# Nanobody design against a clostridial SCP2 domain

The target is an SCP2 sterol-binding domain-containing protein from Clostridia, and the sequence used may be one domain of it. The site is mostly helical surface, with neighbouring loop and strand residues. The binder is a 116-residue nanobody (VHH).

Target sequence: MTYEQVVAKVKAKFADADASSIEGTQAIQINLEGKNVEGIFYIEAKDGKVNVEPYDYHDNWATVTIAPTNLLKILDGKLDPAAAYAADKVVINGSADAVMRILKLAK

Starting binder: QVQLQESGGGLVQAGGSLRLSCVASGRTISDDLVVWFRQAPGKERKFVAAILHSNINYAESVKGRFTISRDNAKNTVHLQMNSLKPEDTAVYYCHSKDTYTNRKYWGKGTQVTVSS

Here is the predicted structure of the unmutated complex.
Amino acid sequence: MTYEQVVAKVKAKFADADASSIEGTQAIQINLEGKNVEGIFYIEAKDGKVNVEPYDYHDNWATVTIAPTNLLKILDGKLDPAAAYAADKVVINGSADAVMRILKLAK
Amino acid sequence: QVQLQESGGGLVQAGGSLRLSCVASGRTISDDLVVWFRQAPGKERKFVAAILHSNINYAESVKGRFTISRDNAKNTVHLQMNSLKPEDTAVYYCHSKDTYTNRKYWGKGTQVTVSS
């Protein structure tokens, strides 16, 4: 699985996400760290919608370092994000609350 | 020195209730991720419930039966366990993670035994 394929899968998980519960603009940066798959993208909740783009984010609420397989398990509902964070399968710098709020928006 | 102390375990009949408490000393855990895990003999430690401010999560197997809550005035997190089943038998561990430093703390666990 390539970086581009991972980002495409993540975009699909948020394509119809409802971010109306998110106040203002909140974003997290994802740093993918896996064998043969590395790269960055952001997940932005703004104006009731979620945008996923392969760029650095200015003023993100948190930076998340995670393996692609664990990220996809979380977005598929097969791994609880709080349990993953407790087990160090997710490294968070910044607001853990924002990470939990945004990841839960995935469909 | 930071300590987490679980209490409230014991022996209970199926269908009964127990309330677990996790009391922290040495630091304030009101801003921590607090997670209850459980471990049956010979099994891996499994996620039960988590609380981080207003974010609350449950394992599918306990939804509707268990309730996690936080009492910040007492530096305590609770797990109310209702409609207990023999499958809930385990040592229950309190885990606290400092979301700023990533430092982790574990309690020693409290035994819950549910008899049929």
């Amino acid at each position: 699985m390539t970086y581009e394929q991972v980002v495409a899968k993540v975009k699909a998980k948020f394509a119809d996400a409802d971010a109306s519960s998110i106040e203002g603009t909140q974003a997290i940066q994802i740093n993918l760290e896996g064998k043969n798959v590395e790269g960055i993208f952001y997940i932005e909740a703004k104006d009731g919608k979620v945008n996923v783009e392969p760029y650095d984010y200015h003023d993100n609420w948190a930076t998340v370092t995670i393996a692609p397989t664990n990220l996809l398990k979380i977005l598929d509902g097969k791994l609880d994000p709080a349990a993953a964070y407790a087990a160090d399968k997710v490294v968070i710098n910044g607001s853990a609350d924002a990470v939990m709020r945004i990841l839960k928006l995935a469909k | 020195q930071v300590q987490l102390q679980e209490s409230g375990g014991g022996l209970v009949q199926a269908g009964g209730s127990l309330r677990l408490s996790c009391v922290a000393s040495g630091r304030t855990i009101s801003d921590d991720l607090v997670v209850w895990f459980r471990q049956a003999p010979g099994k891996e430690r499994k996620f039960v419930a988590a609380i981080l401010h207003s974010n609350i999560n449950y394992a599918e197997s306990v939804k509707g039966r268990f309730t996690i809550s936080r009492d910040n005035a007492k530096n305590t997190v609770h797990l109310q366990m209702n409609s207990l089943k023999p499958e809930d038998t385990a040592v229950y561990y309190c885990h606290s993670k400092d979301t700023y430093t990533n430092r982790k703390y574990w309690g020693k666990g409290t035994q819950v035994t549910v008899s049929s």

The site runs across target D80, A82, A83, Y85, A86, D88 and I92, then A96, D97, M100, R101 and K104. Numbering is sequential along each chain and follows no antibody scheme. Both chains have a K104, and binder K97 is distinct from target D97.

All structures and binding effects here are model predictions, and experiments could show otherwise. Every mutation is in the binder, and each mutant is compared with the parent sequence, meaning the best design so far.

## L52A and I56F

In CDR2, L52 rests against target A96 and D97, while I56 only grazes target K104. The L52A/I56F mutant is predicted to lose a great deal of affinity.

No reliable bound arrangement emerges. Alanine may leave a gap where leucine packed, or phenylalanine may be too bulky, but the pair cannot be separated. Neither is kept.

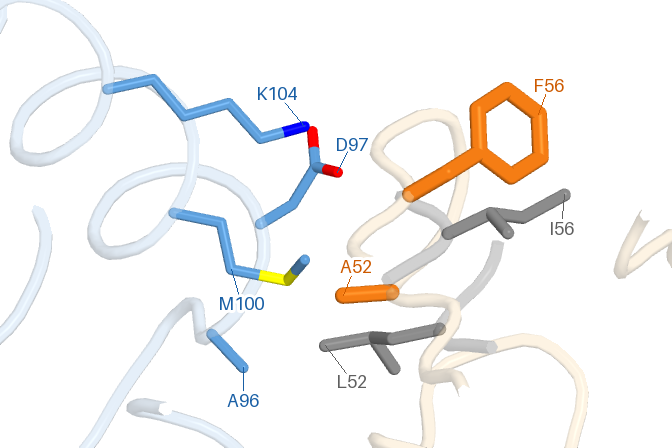
L52A and I56F near target A96, D97, M100 and K104, with old side chains gray, new ones orange and target residues blue. Throughout, dashed lines are the polar contacts of just the one model drawn; the description keeps to bonds found in a majority of the models.

## N57D and N102R

N57 in CDR2 lies against target D80 and hydrogen bonds to target K104. N102 in CDR3 has only a glancing contact with target Y85. For N57D with N102R, predicted binding is about steady.

D57 forms a salt bridge with target K104 but leaves D80, and R102 hydrogen bonds to target N93. An acid near both a lysine and another acid may gain little overall. The parent sequence stays.

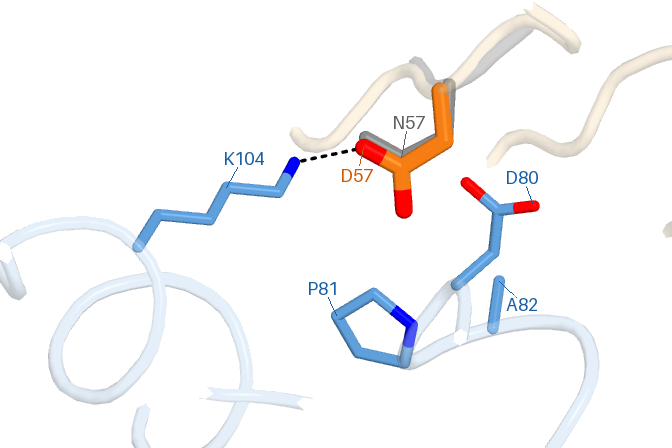
N57D beside target D80, P81, A82 and K104.

## I56K

This mutation puts a positive charge on CDR2 where I56 skims target K104. With I56K, the modelled interaction is essentially undisturbed.

K56 hydrogen bonds to target K104 through its backbone, which needs no particular side chain. That may explain why such a different residue matters so little. It is not adopted.

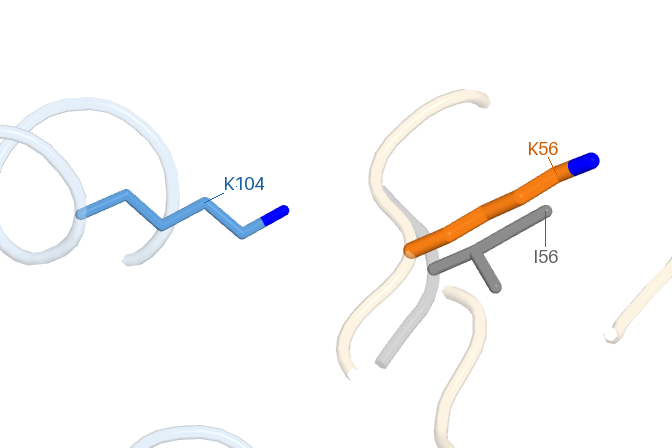
I56K beside target K104.

## K97I and N102V

Both mutations make CDR3 more hydrophobic. Binder K97 lies along target Y85, hydrogen bonds to its backbone and forms a salt bridge with target D88, whereas N102 hardly reaches Y85. Set against the parent sequence, this mutant is expected to bind far more weakly.

The model finds no dependable pose. Isoleucine can make neither of the lysine's polar bonds, so K97I is the likelier cause, though N102V is not tested alone. Both are dropped.

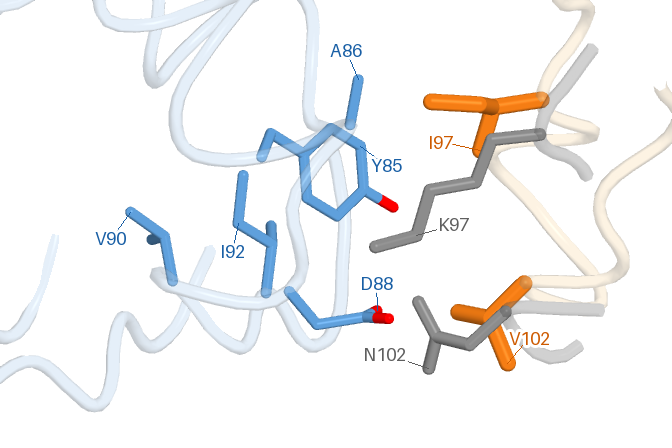
K97I and N102V near target Y85, A86, D88, V90 and I92.

## L33Y

L33 in CDR1 nestles against target A82, Y85 and A86. The L33Y mutant suffers a large loss of predicted affinity.

It cannot be placed on the target with confidence. Two alanines and a tyrosine offer a close, largely nonpolar seat, which probably cannot accommodate a larger ring tipped with a hydroxyl. Leucine stays.

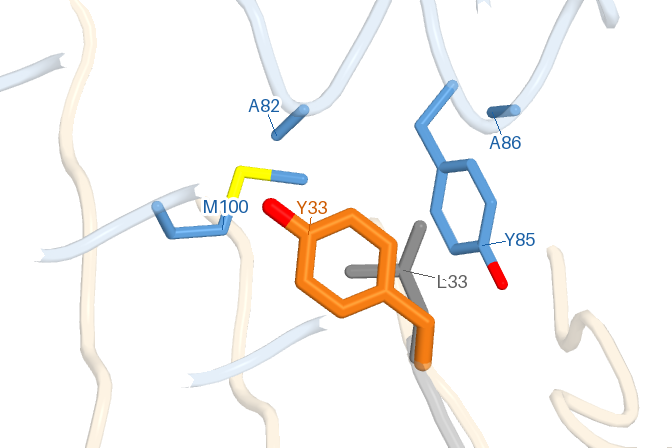
L33Y among target A82, Y85, A86 and M100.

## V35I and H95D

V35 in CDR1 and H95 in CDR3 each lie at the limit of contact with target A86. For V35I with H95D, computed binding is much lower.

No convincing complex is obtained, and such faint original contacts do not explain why. Added bulk or a partly buried charge could disturb the nanobody's own packing. Neither mutation is retained.

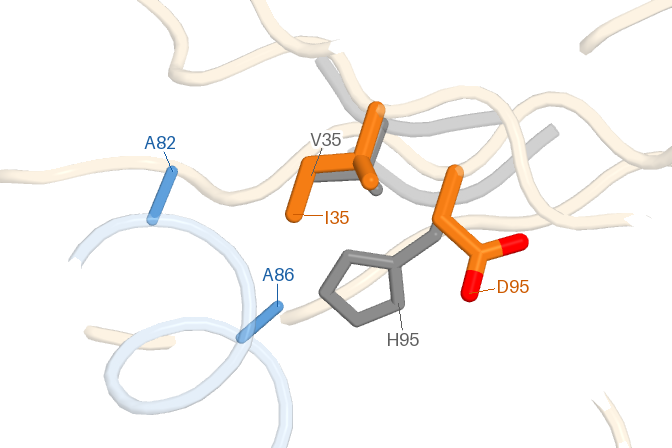
V35I and H95D near target A82 and A86.

## N57S and T99V

N57 spans target D80 and K104, and T99 in CDR3 sits against target Y85. Due to N57S and T99V together, the predicted interaction is reinforced.

S57 hydrogen bonds to D80, giving up the bond to target K104, and V99 keeps the contact with Y85. Serine's short hydroxyl plausibly suits the carboxylate, while valine preserves threonine's shape and offers the ring a wholly nonpolar surface. Either could be responsible, and both enter the parent sequence.

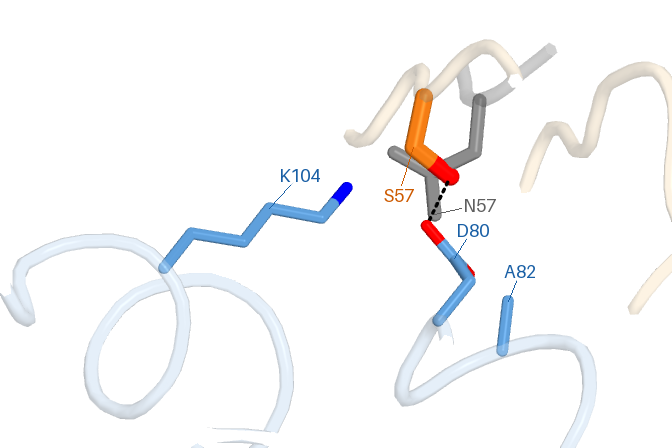
N57S beside target D80, A82 and K104.

## N55I

N55 in CDR2 hydrogen bonds to both the side chain and backbone of target D97, and touches target M100. The N55I mutant and the parent sequence are predicted to bind about equally.

I55 loses the hydrogen bonds but lies against D97 and M100. Nonpolar contact with methionine may make up for the polar loss. N55 remains.

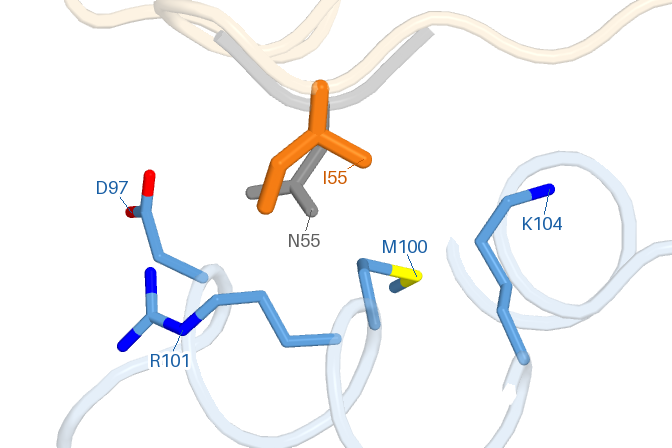
N55I near target D97, M100, R101 and K104.

## V99N

This mutation places an amide where V99 leans on target Y85. The V99N mutant loses affinity in the prediction.

N99 hydrogen bonds to Y85 instead of packing against it, and binder S57 gains a bond to target K104. The extra bonds apparently do not repay the lost nonpolar contact, perhaps because these polar groups are already well served by water. Valine stays.

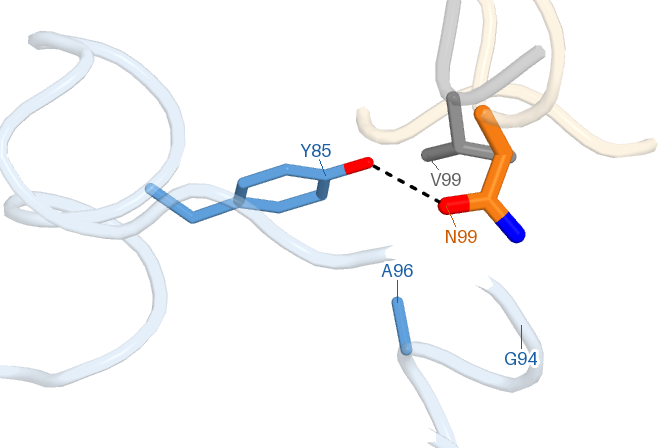
V99N near target Y85, G94 and A96.

## L52I and V99I

These are conservative changes to L52, which contacts target A96 and D97, and V99, which contacts target Y85. For L52I with V99I, modelled binding is lower.

I99 still meets Y85, but I52 reaches only A96. Binder H53 loses its hydrogen bond to target D97, while S57 gains one to target K104. Branching nearer the backbone at 52 may shift CDR2, although the larger I99 could also contribute. Both are set aside.

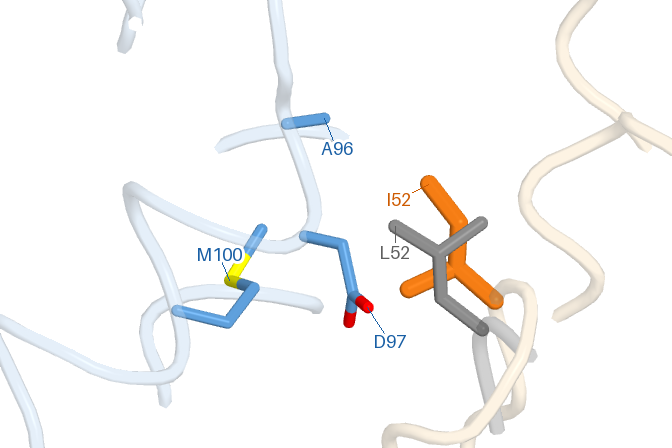
L52I near target A96, D97 and M100.

## L33K

Lysine here replaces the leucine seated on target A82, Y85 and A86. Due to L33K, the predicted interaction is severely undermined.

No trustworthy pose results. Burying a charge on this nonpolar patch is probably costly, and together with L33Y this suggests a need for a modestly sized aliphatic residue. L33 is kept.

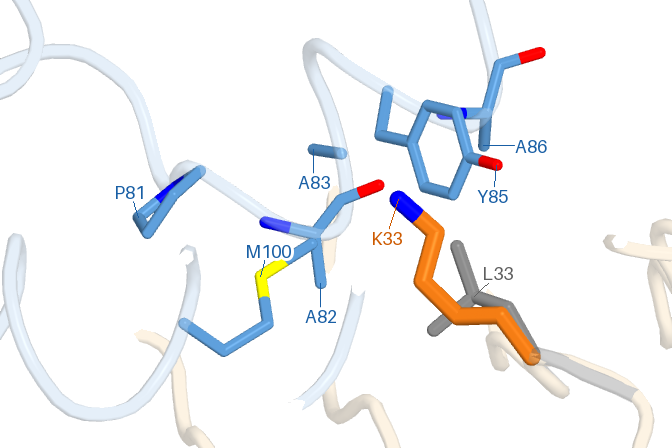
L33K laid onto the earlier design's pose, with target P81, A82, A83, Y85, A86 and M100.

## S57T

S57 hydrogen bonds to target D80, and threonine adds a methyl group beside its hydroxyl. Compared with the parent sequence, the S57T mutant is expected to bind more weakly.

T57 preserves the D80 bond, but neighbouring I56 loses the backbone hydrogen bond to target K104 that it makes in the parent sequence. The branched side chain may nudge the loop out of position. Serine remains.

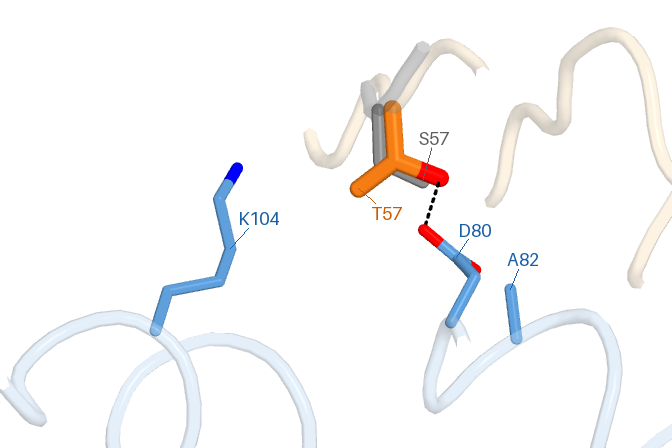
S57T beside target D80, A82 and K104.

## L33V and V99D

L33 covers target A82, Y85 and A86, and V99 also touches Y85. The L33V/V99D mutant is computed to lose affinity.

V33 keeps all three partners, and D99 both touches and hydrogen bonds to Y85. Binder L52 moves from target D97 to M100, binder K97 meets A86, and H95 bonds to the A86 backbone. A polar residue at 99 may be unfavorable, as with V99N, but the shorter V33 could share the blame. Neither is carried forward.

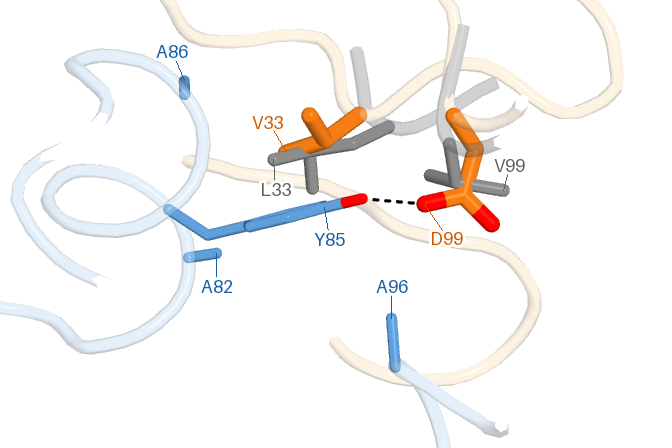
L33V and V99D near target A82, Y85, A86 and A96.

## N55I and K97Y

N55 engages target D97 and M100, while binder K97 holds target Y85 and D88. For N55I with K97Y, predicted binding is far lower.

I55 touches target D97, M100 and K104. Y97 still lies on Y85 but makes neither the backbone hydrogen bond nor the salt bridge. Binder L33 also leaves A86, I56 loses its backbone bond, and binder K104 no longer packs against D88. Since N55I alone is about neutral on this parent sequence, K97Y is the probable cause. The pair is discarded.

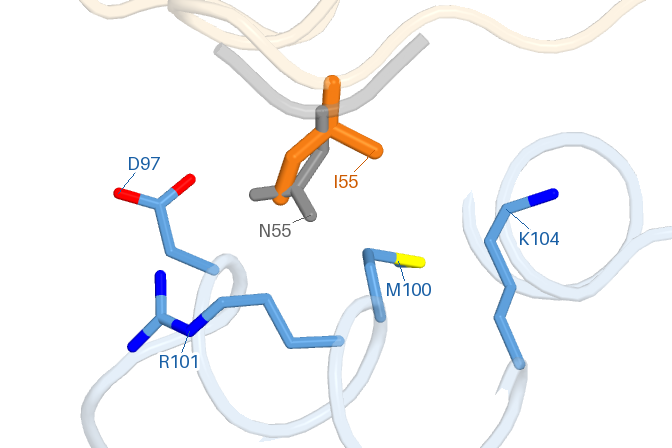
N55I near target D97, M100, R101 and K104.

## K104S

Binder K104 in CDR3 rests against target D88 and forms a salt bridge with it. Due to K104S, the modelled interaction is strengthened.

S104 gives up D88 and only brushes target A86. Binder V99 now reaches target A96 and N102 hydrogen bonds to Y85, although L33 loses A86. With binder K97 already paired to D88, the second lysine may be dispensable, and removing it may let CDR3 settle differently. K104S joins the parent sequence.

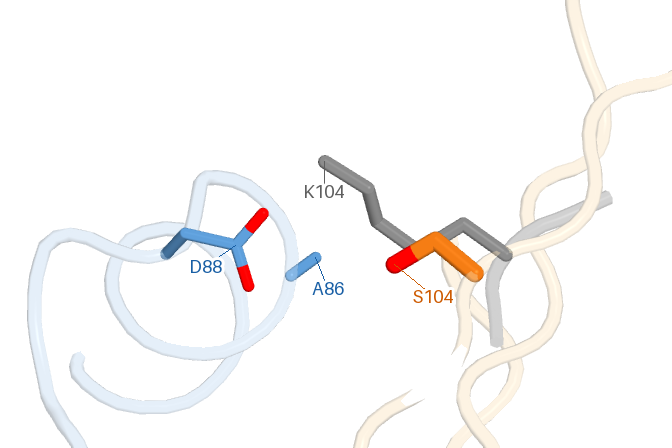
Binder K104S near target A86 and D88.

## H53G

H53 in CDR2 lies against target D97 and hydrogen bonds to it. The H53G mutant is predicted to bind more weakly than the parent sequence.

G53 scarcely reaches D97, and L33's regained contact with target A86 does not compensate. Glycine removes a partner for the carboxylate and may also loosen the loop. Histidine stays.

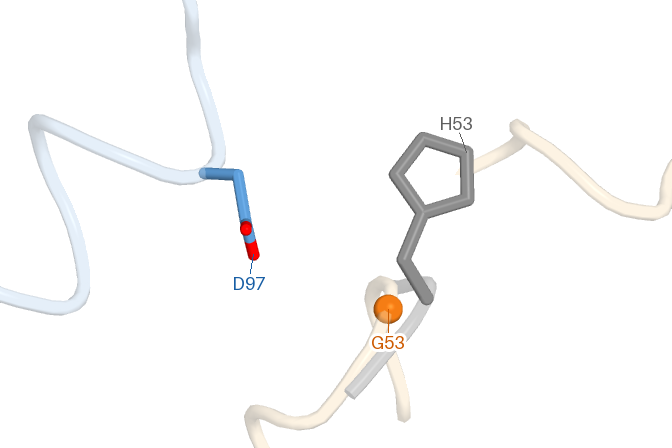
H53G beside target D97.

## The design with N57S, T99V and K104S

The best design carries these three mutations. It is predicted to bind far better than the starting nanobody, and its interface is modelled with confidence.

Final binder: QVQLQESGGGLVQAGGSLRLSCVASGRTISDDLVVWFRQAPGKERKFVAAILHSNISYAESVKGRFTISRDNAKNTVHLQMNSLKPEDTAVYYCHSKDVYTNRSYWGKGTQVTVSS

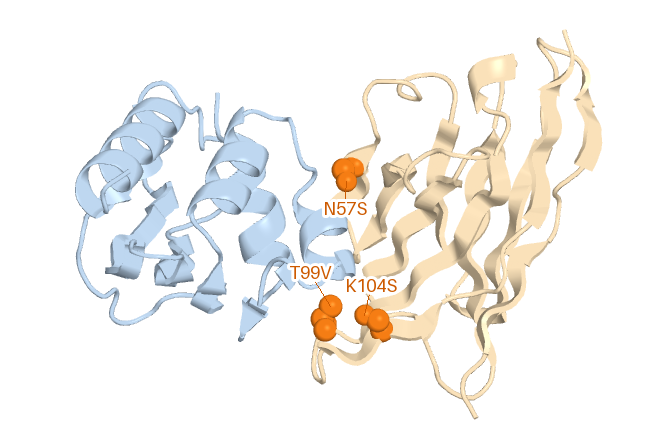
The whole final complex, with the target pale blue, the binder pale orange and side chains that differ from the start as orange spheres.

## What this target wants from a binder

The predictions favor compact nonpolar side chains around target Y85. Leucine at binder 33 covers A82 and Y85, and valine at 99 covers Y85 and A96. Tyrosine or lysine at 33 is strongly disfavored, as is asparagine at 99 to a lesser degree. Framework F37 and F47 add contact with target A86, D80 and A83, but are not varied here.

Each acidic target residue has a favored partner. D88 pairs with binder K97, which also bonds to the Y85 backbone, and both mutants lacking this lysine fare very poorly. At binder 104, serine is preferred to a second lysine. Target D80 suits serine at 57 better than threonine. Target D97 favors histidine at 53 over glycine, with L52 packed alongside.

Binder positions 55 and 56 appear more forgiving, accepting isoleucine and lysine respectively. L52, V35 and H95 are best left alone, though the evidence comes only from paired mutations. Avoid choosing a mutation just because it adds a hydrogen bond or salt bridge, since the predictions here appear to reward close fit more than extra polar contacts.